# Fitting a minibinder to a bacterial NadR/Ttd14 AAA domain

The binder covers a surface of short helices, strand edges and loops on a bacterial NadR/Ttd14 AAA domain-containing protein. Histidines and other polar side chains lie there beside a hydrophobic patch, and the 93-residue minibinder meets them with two helices and their connecting loop.

Target sequence: MAGNLKVGVVGACGTGKSELVTRLKKRGIDAHHIAQEHSYTPHMWQIVTNPDILIYLKVSFNVSLERKNFNLTFDEFNEQLQRLRHAEAHADLIINTDSLTPDEVFEDVMTSLLEI

Starting binder: SSERIEKLQSKLEDAKEYFNFILENIDDVQALPHVLIDVKIHFQDFMEFLKEVRAEVSEEDKEALRKLDEIEKEMIEIFQKTEKAILEQMAAQ

Folding the sequences together gives this model.
Amino acid sequence: MAGNLKVGVVGACGTGKSELVTRLKKRGIDAHHIAQEHSYTPHMWQIVTNPDILIYLKVSFNVSLERKNFNLTFDEFNEQLQRLRHAEAHADLIINTDSLTPDEVFEDVMTSLLEI
Amino acid sequence: SSERIEKLQSKLEDAKEYFNFILENIDDVQALPHVLIDVKIHFQDFMEFLKEVRAEVSEEDKEALRKLDEIEKEMIEIFQKTEKAILEQMAAQ
Repeated sequence: MAGNLKVGVVGACGTGKSELVTRLKKRGIDAHHIAQEHSYTPHMWQIVTNPDILIYLKVSFNVSLERKNFNLTFDEFNEQLQRLRHAEAHADLIINTDSLTPDEVFEDVMTSLLEI
Repeated sequence: SSERIEKLQSKLEDAKEYFNFILENIDDVQALPHVLIDVKIHFQDFMEFLKEVRAEVSEEDKEALRKLDEIEKEMIEIFQKTEKAILEQMAAQ
């Protein structure tokens, strides 16, 4: 029963959502990548996935640009943030990824999940 | 125009990520008609941008035109797959 919690991961481009989900799945966690940053509907994450635990990964524009390369404009990044506002407000866990490696993000998430 | 085609390719990858997210969760989706509308608007916006970029490309630039055709084909394919899945799920409920 306790191992059946659905975990959803949201965040703008360059936050490492897929990296985190992959690592969580390897630990037997029911983790889902949620593409909320591309939805015109603020609560699409609830409509489509409705996770028990929502993890919001934060990133600054400059770090996002460095991780994903030169295709992202500042206006496009801010549009993604607007699409994510509802999910951010409902997140159970918010992690700023700017200065963290994928392994450090994973360890922080695992520690936090044990405390929830 | 080369920069605009590259942007269009990037938007195609974004659309694929979004549509695949819906497809992967299709059995759990609530409010399927709302999701269908969102998907259709995404498709429409993409096709409008593609039309603009295509209008900027010379008829002589065969490589650019071929790239645009490939992008258009991929977008139509993922949209049709996603729309079909949503409609089938709606009919099953």

All structures and outcomes here come from computation, not experiment. Each trial makes replacements in the binder and is compared with the baseline, the best design up to that point.

## The middle of the first helix and its neighbours

What happens to binding if we go with F21Q/D28T? It is predicted to weaken. Binder Phe21 rests against target Ile34, Ala35 and Val48. Glutamine adds hydrogen bonds to target His33 and the Ala35 backbone but leaves Val48, while binder Thr28 cannot keep the aspartate's salt bridge to target Lys6. The new bonds apparently do not repay these losses.

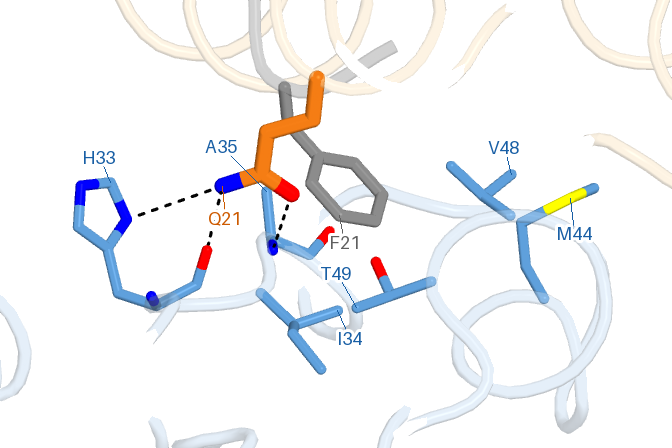
F21Q beside target Ile34, Ala35 and Val48, with the old side chain gray, the new one orange and target residues blue. The close-ups each come from a single predicted structure, whose polar contacts are dashed; the text counts only contacts that most of the models share.

If we introduce K11G/D45P, should we expect improvement? No, expect a steep decline, with no reliable bound structure. Binder Lys11 pairs with target Glu76 in the baseline, and binder Asp45 hydrogen-bonds to target Tyr40. Glycine and proline can do neither job, and both tend to destabilize helices.

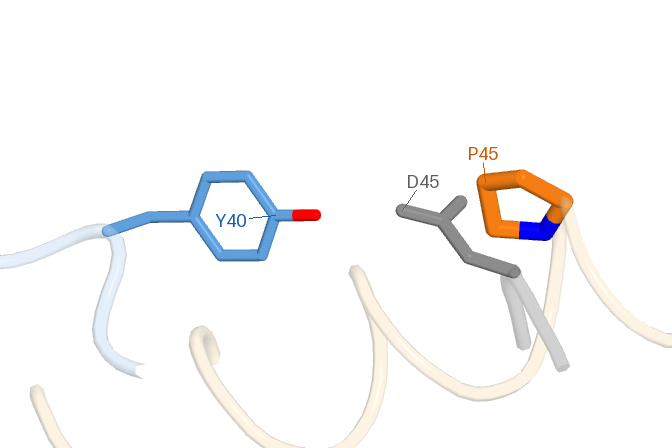
D45P with target Tyr40.

Does E6Q/F21S improve complementarity with the target? No, predicted binding is much worse. Binder position 6 is peripheral with either side chain. Serine at 21 only grazes the patch that phenylalanine covers, making lost hydrophobic contact the likelier cause.

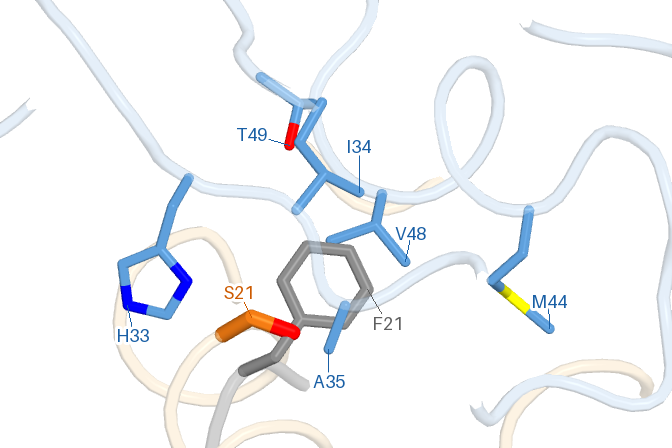
F21S with target Ile34, Ala35 and Val48.

Where does D14T/N25Y/V29W/H42Y stand relative to the baseline? Far behind in predicted binding. The larger rings reach further: binder Tyr25 to target His32, and binder Trp29 to target Met44. Binder positions 14 and 42 keep touching target His38. However, binder Glu17 loses its hydrogen bond to target His33, and the salt bridge to target Lys6 breaks, so the added bulk may disturb neighbouring contacts.

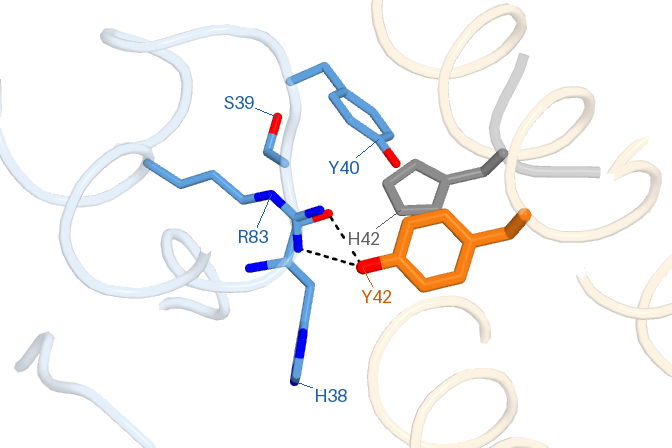
H42Y with target His38, Ser39 and Tyr40.

How does binding respond to F21D/H42Y? It is predicted to weaken. Binder Asp21 hydrogen-bonds to target His33 and the Ala35 backbone but gives up the hydrophobic packing. Binder Tyr42 lies against target His38 and Tyr40, without the histidine's backbone hydrogen bond. Again, polar contacts at 21 seem a poor exchange for the ring.

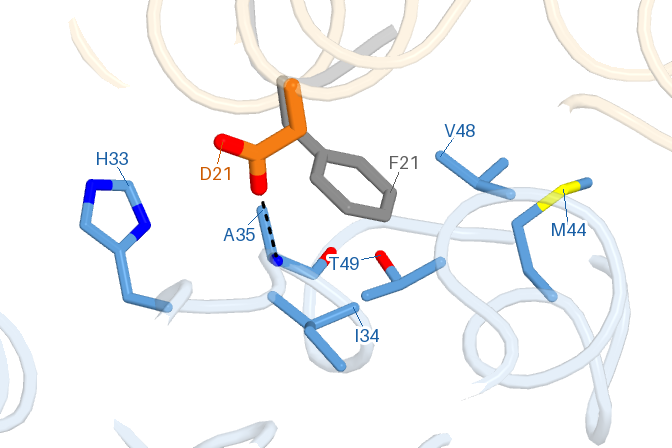
F21D with target His33, Ala35 and Val48.

## The connecting loop and the second helix

Should we expect V29I/D38E to help? Yes, stronger binding is predicted, and this becomes the baseline. Binder Ile29 keeps valine's contact with target Val48. Binder Glu38 preserves the aspartate's hydrogen bonds to target Ser39, Thr41 and the backbone of Tyr40 and Thr41, and its packing shifts from Met44 to Ser39 and Tyr40. Each replacement adds a carbon without changing chemistry, perhaps giving a closer fit, though their effects cannot be separated.

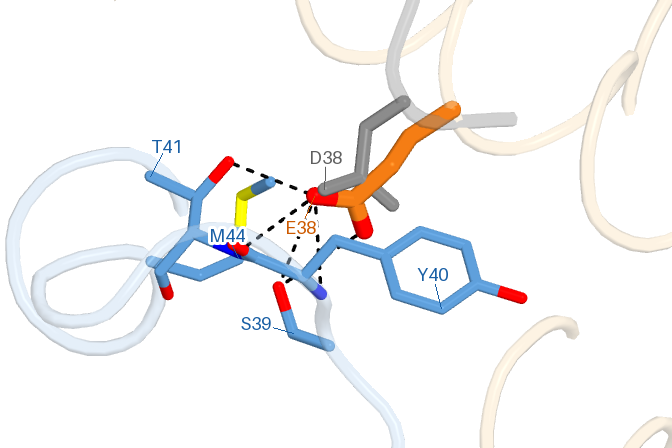
D38E with target Ser39, Tyr40, Thr41 and Met44.

Does D28Q/H42T make a better fit? No, predicted binding falls sharply. Neutral Gln28 in the binder loses the salt bridge to target Lys6, and Thr42 appears too short to reach target His38 or Tyr40. The backbone hydrogen bond between binder Gln30 and target Ile47 also disappears.

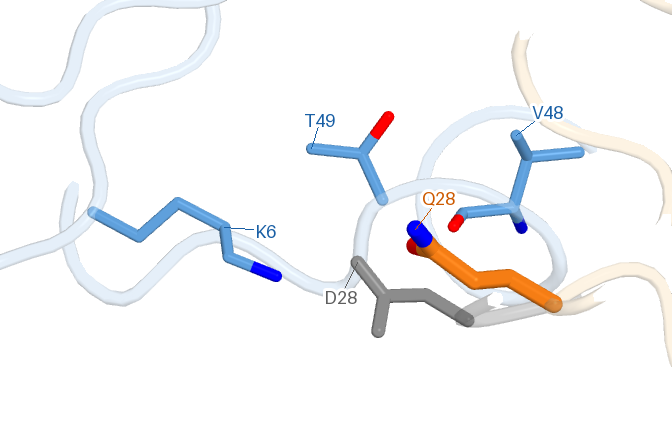
D28Q with target Lys6, Val48 and Thr49.

How does E6Q/D14N/A31D/H42Y compare with the baseline? It is ahead in predicted binding, and all four replacements are carried forward. Binder Gln6 and Asp31 only skim the target, while Asn14 and Tyr42 keep their predecessors' contacts with target His38 and, for Tyr42, Tyr40. Binder Tyr18 recovers a hydrogen bond to target Ser39, and binder Glu38 now packs against target Met44 instead of Ser39. These small shifts single out no cause, and H42Y also occurs in two weaker variants.

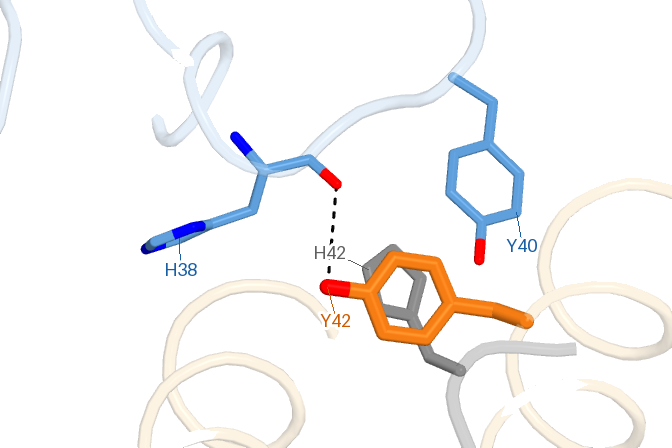
H42Y with target His38 and Tyr40.

## Around the target's His33 to Thr41 stretch

What happens to binding with S10E/E17A/F21E/D31N? It is predicted to weaken. Alanine removes binder Glu17's hydrogen bonds and packing with target His33 and His38. Binder Glu21 still touches target Ile34 and Val48 and bonds to Thr49 and the Ala35 backbone, but it puts a charge on a hydrophobic patch. Binder positions 10 and 31 contribute little contact either way, so the other two are likelier causes.

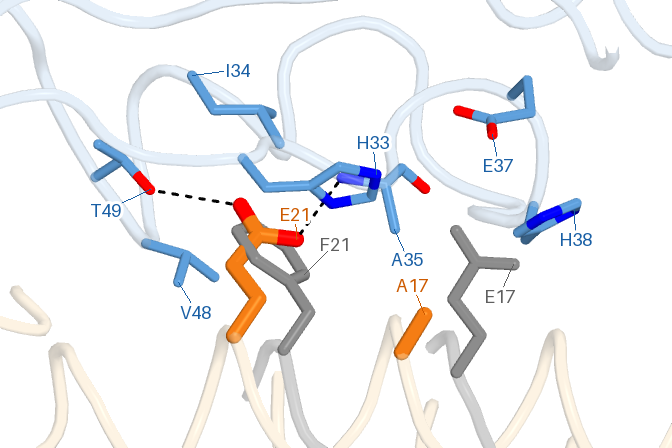
F21E and E17A with target His33, Ile34, His38 and Val48.

If we introduce N14Q/E17Y/E38S/D45Y, should the binder improve? No, expect a large decline. Binder Gln14 still touches target His38, but Tyr17 no longer hydrogen-bonds to it. Binder Ser38 keeps a bond to the target Tyr40 backbone while losing Ser39 and Thr41, and binder Tyr45 packs against Tyr40 where aspartate forms a hydrogen bond. The thinner polar network plausibly explains the drop.

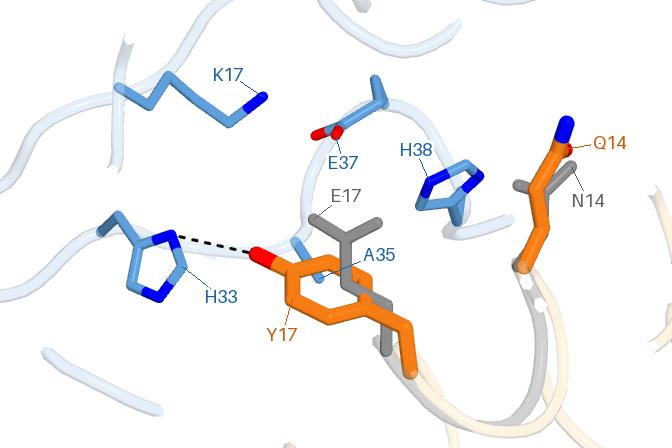
E17Y and N14Q with target His33, Ala35 and His38.

Does D31E/E38K improve complementarity? No, predicted binding is far worse, and the complex cannot be modelled with confidence. Binder position 31 is marginal in the baseline, so suspicion falls on 38. Its carboxylate accepts hydrogen bonds from the target's Ser39 to Thr41 loop, which a positively charged lysine cannot do.

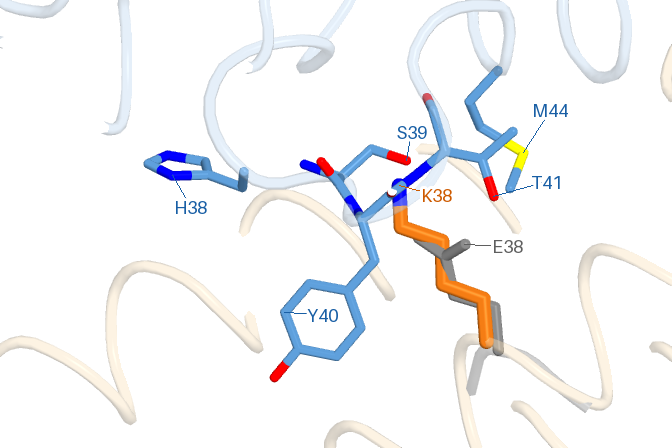
E38K, laid onto the baseline's pose, with target Ser39, Tyr40 and Thr41.

Where does E38M/D45P stand? Far behind the baseline in the prediction. Binder Met38 packs against target Met44 but makes none of glutamate's hydrogen bonds, suggesting that length alone is insufficient. Binder Pro45 loses target Tyr40 and may also distort its helix.

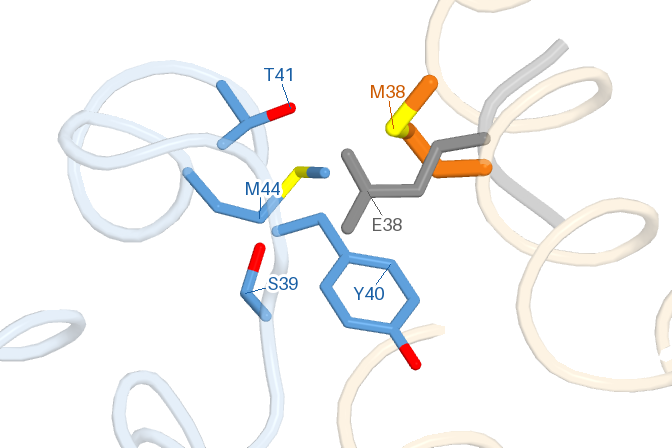
E38M with target Ser39, Tyr40, Thr41 and Met44.

What does N14E/N25I/E38A/Y42H do to binding? It is predicted to weaken greatly, leaving no dependable pose. Binder positions 14 and 25 normally meet target His38 and Val48, and histidine at 42 is tolerated in earlier baselines. Removing the binder's carboxylate at 38 is a plausible cause, though the trial does not isolate it.

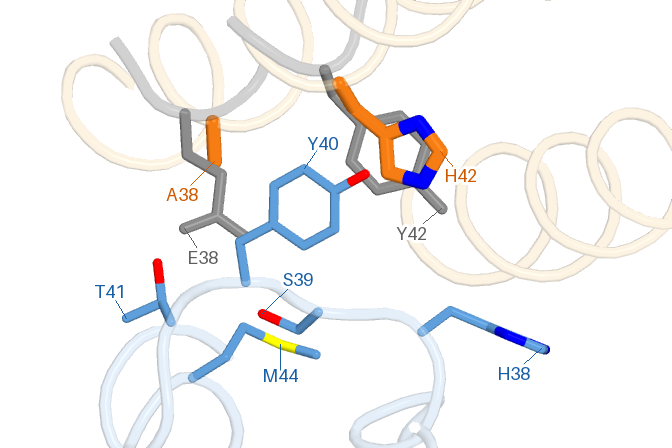
E38A and Y42H with target His38, Ser39, Tyr40 and Thr41.

## The first helix and the edges of the interface

Should we expect N14D/N25D to improve the binder? Yes, improvement is predicted, and this becomes the baseline. Binder position 14 returns to aspartate and still rests against target His38. Binder Asp25 keeps asparagine's contact with target Val48 and adds hydrogen bonds and packing with His32 and Thr49, both able to donate to a carboxylate. Binder Glu17 also gains a salt bridge to target Lys17. The contacts point toward position 25, although it is not tested alone.

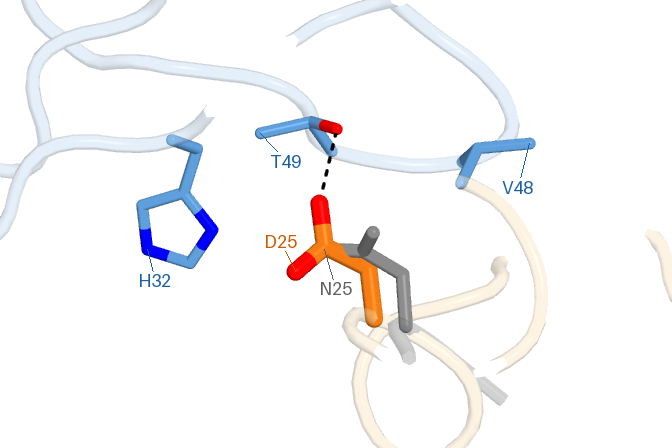
N25D with target His32, Val48 and Thr49.

Does E3V/I29Y fit the target better? No, predicted binding is much worse. Binder position 3 has no lasting contact, and Tyr29 touches target Val48 as isoleucine does. Further away, binder Glu17 loses its salt bridge to target Lys17 and its bond to His33, and binder Asp14 leaves target His38. The large ring may shift how the first helix sits.

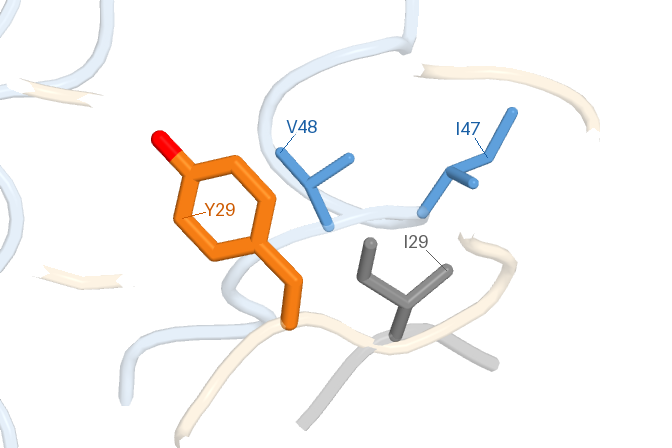
I29Y with target Ile47 and Val48.

How does K7R/E17N/H34N/D45H compare? Its predicted binding is far behind the baseline's. Binder Arg7 keeps lysine's links to target Asn71 and Glu76. Binder Asn17, however, loses the bonds to target Lys17, His33 and His38, binder Asn34 loses target Thr41, and binder His45 touches target Tyr40 without hydrogen-bonding. These losses probably accumulate.

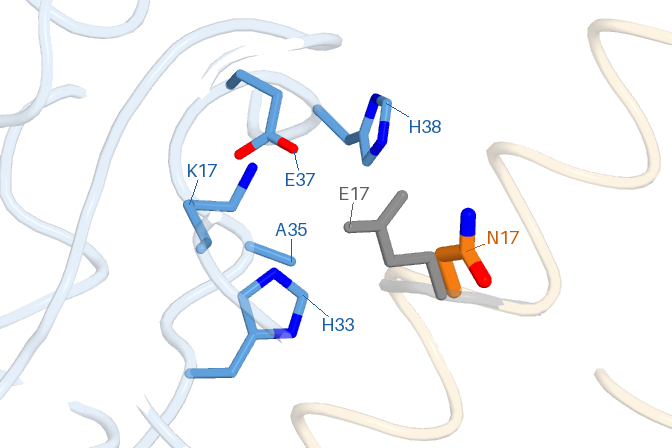
E17N with target Lys17, His33 and His38.

What happens if we go with K7L/D25S/E38D/Y42E? Predicted binding drops steeply, and no trustworthy pose emerges. Leucine cannot reproduce binder Lys7's salt bridge to target Glu76, serine shortens the reach toward target His32 and Thr49, and glutamate removes the ring lying against target Tyr40. Aspartate at binder position 38 makes its hydrogen bonds in the starting design, so it seems unlikely to explain this alone.

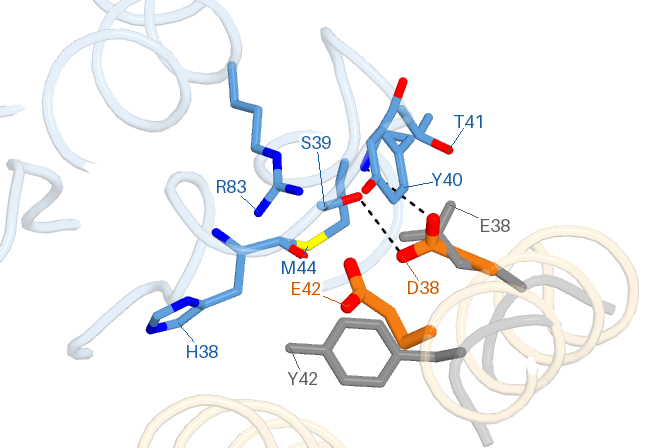
E38D and Y42E with target Ser39, Tyr40 and Thr41.

Is I29P/D45T expected to help? No, a decline is predicted. Binder Pro29 lets go of target Val48, and binder Thr45 only brushes target Tyr40, without the hydrogen bond. Binder Lys7 and Tyr18 also lose bonds to target Asn71 and Ser39, suggesting wider loosening.

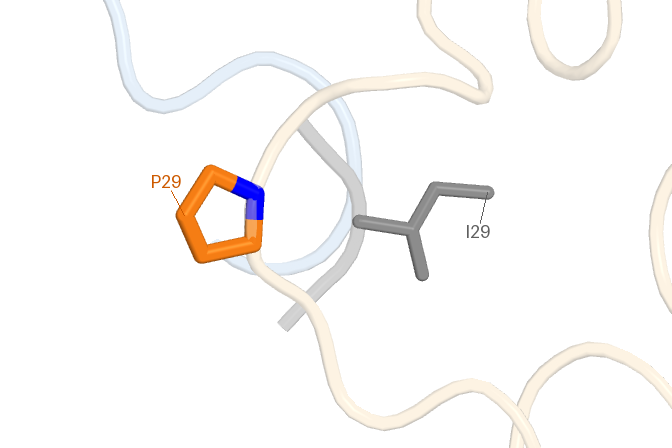
I29P, with the old binder laid onto the new pose and no target residue near enough to draw.

Does D25T/V35P improve complementarity? No, predicted binding worsens greatly. Binder Thr25 keeps target Val48 but loses His32 and Thr49. Binder Pro35 gives up valine's packing against target Met44 and may strain the second helix. The links to target Lys6 and the Ile47 backbone vanish too.

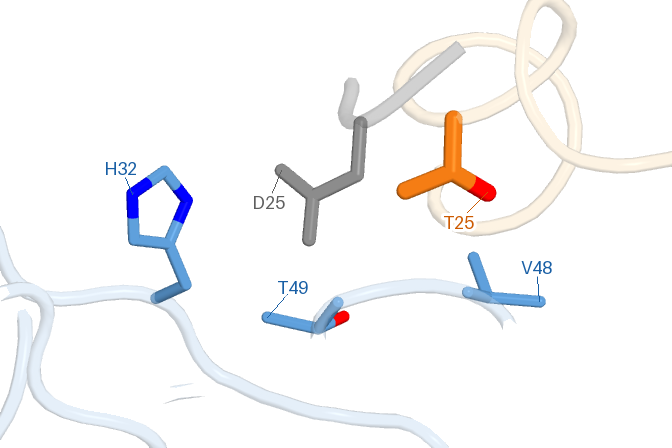
D25T with target His32, Val48 and Thr49.

## What the target wants from a binder

The best design is the baseline reached with N14D/N25D. It differs from the start by E6Q/N25D/V29I/A31D/D38E/H42Y, has a confidently modelled interface, and is predicted to bind far better.

Final binder: SSERIQKLQSKLEDAKEYFNFILEDIDDIQDLPHVLIEVKIYFQDFMEFLKEVRAEVSEEDKEALRKLDEIEKEMIEIFQKTEKAILEQMAAQ

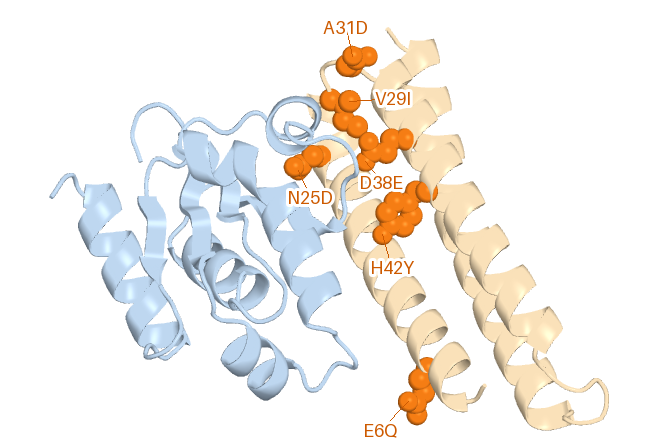
The final complex, with the target pale blue, the binder pale orange and side chains that differ from the start as orange spheres.

The predictions favor hydrophobic contact ringed by well-placed acids, though every trial combines replacements, so individual preferences are inferred. The binder's Phe21 covers target Ile34, Ala35 and Val48, its Ile29 adds a modest aliphatic contact with Val48, and its Val35 meets target Met44. Against target Tyr40, the favored binder residues are Ile41 and a ring at 42, tyrosine in the best design.

Among the acids, binder Glu38 holds the target's Ser39 to Thr41 loop, and binder Glu17 engages target Lys17, His33 and His38. The binder's aspartates at 25, 28 and 45 serve target His32 and Thr49, Lys6, and Tyr40 respectively. A positive side chain at binder position 7 suits target Glu76, while binder Tyr18 and His34 add hydrogen bonds to target Ser39 and Thr41.

The predictions disfavor small or polar residues at binder position 21, large aromatics at 29, loss of the carboxylates at 17, 25, 28, 38 or 45, and proline in the contacting loop or second helix. New contacts tend not to pay when established ones are lost alongside them.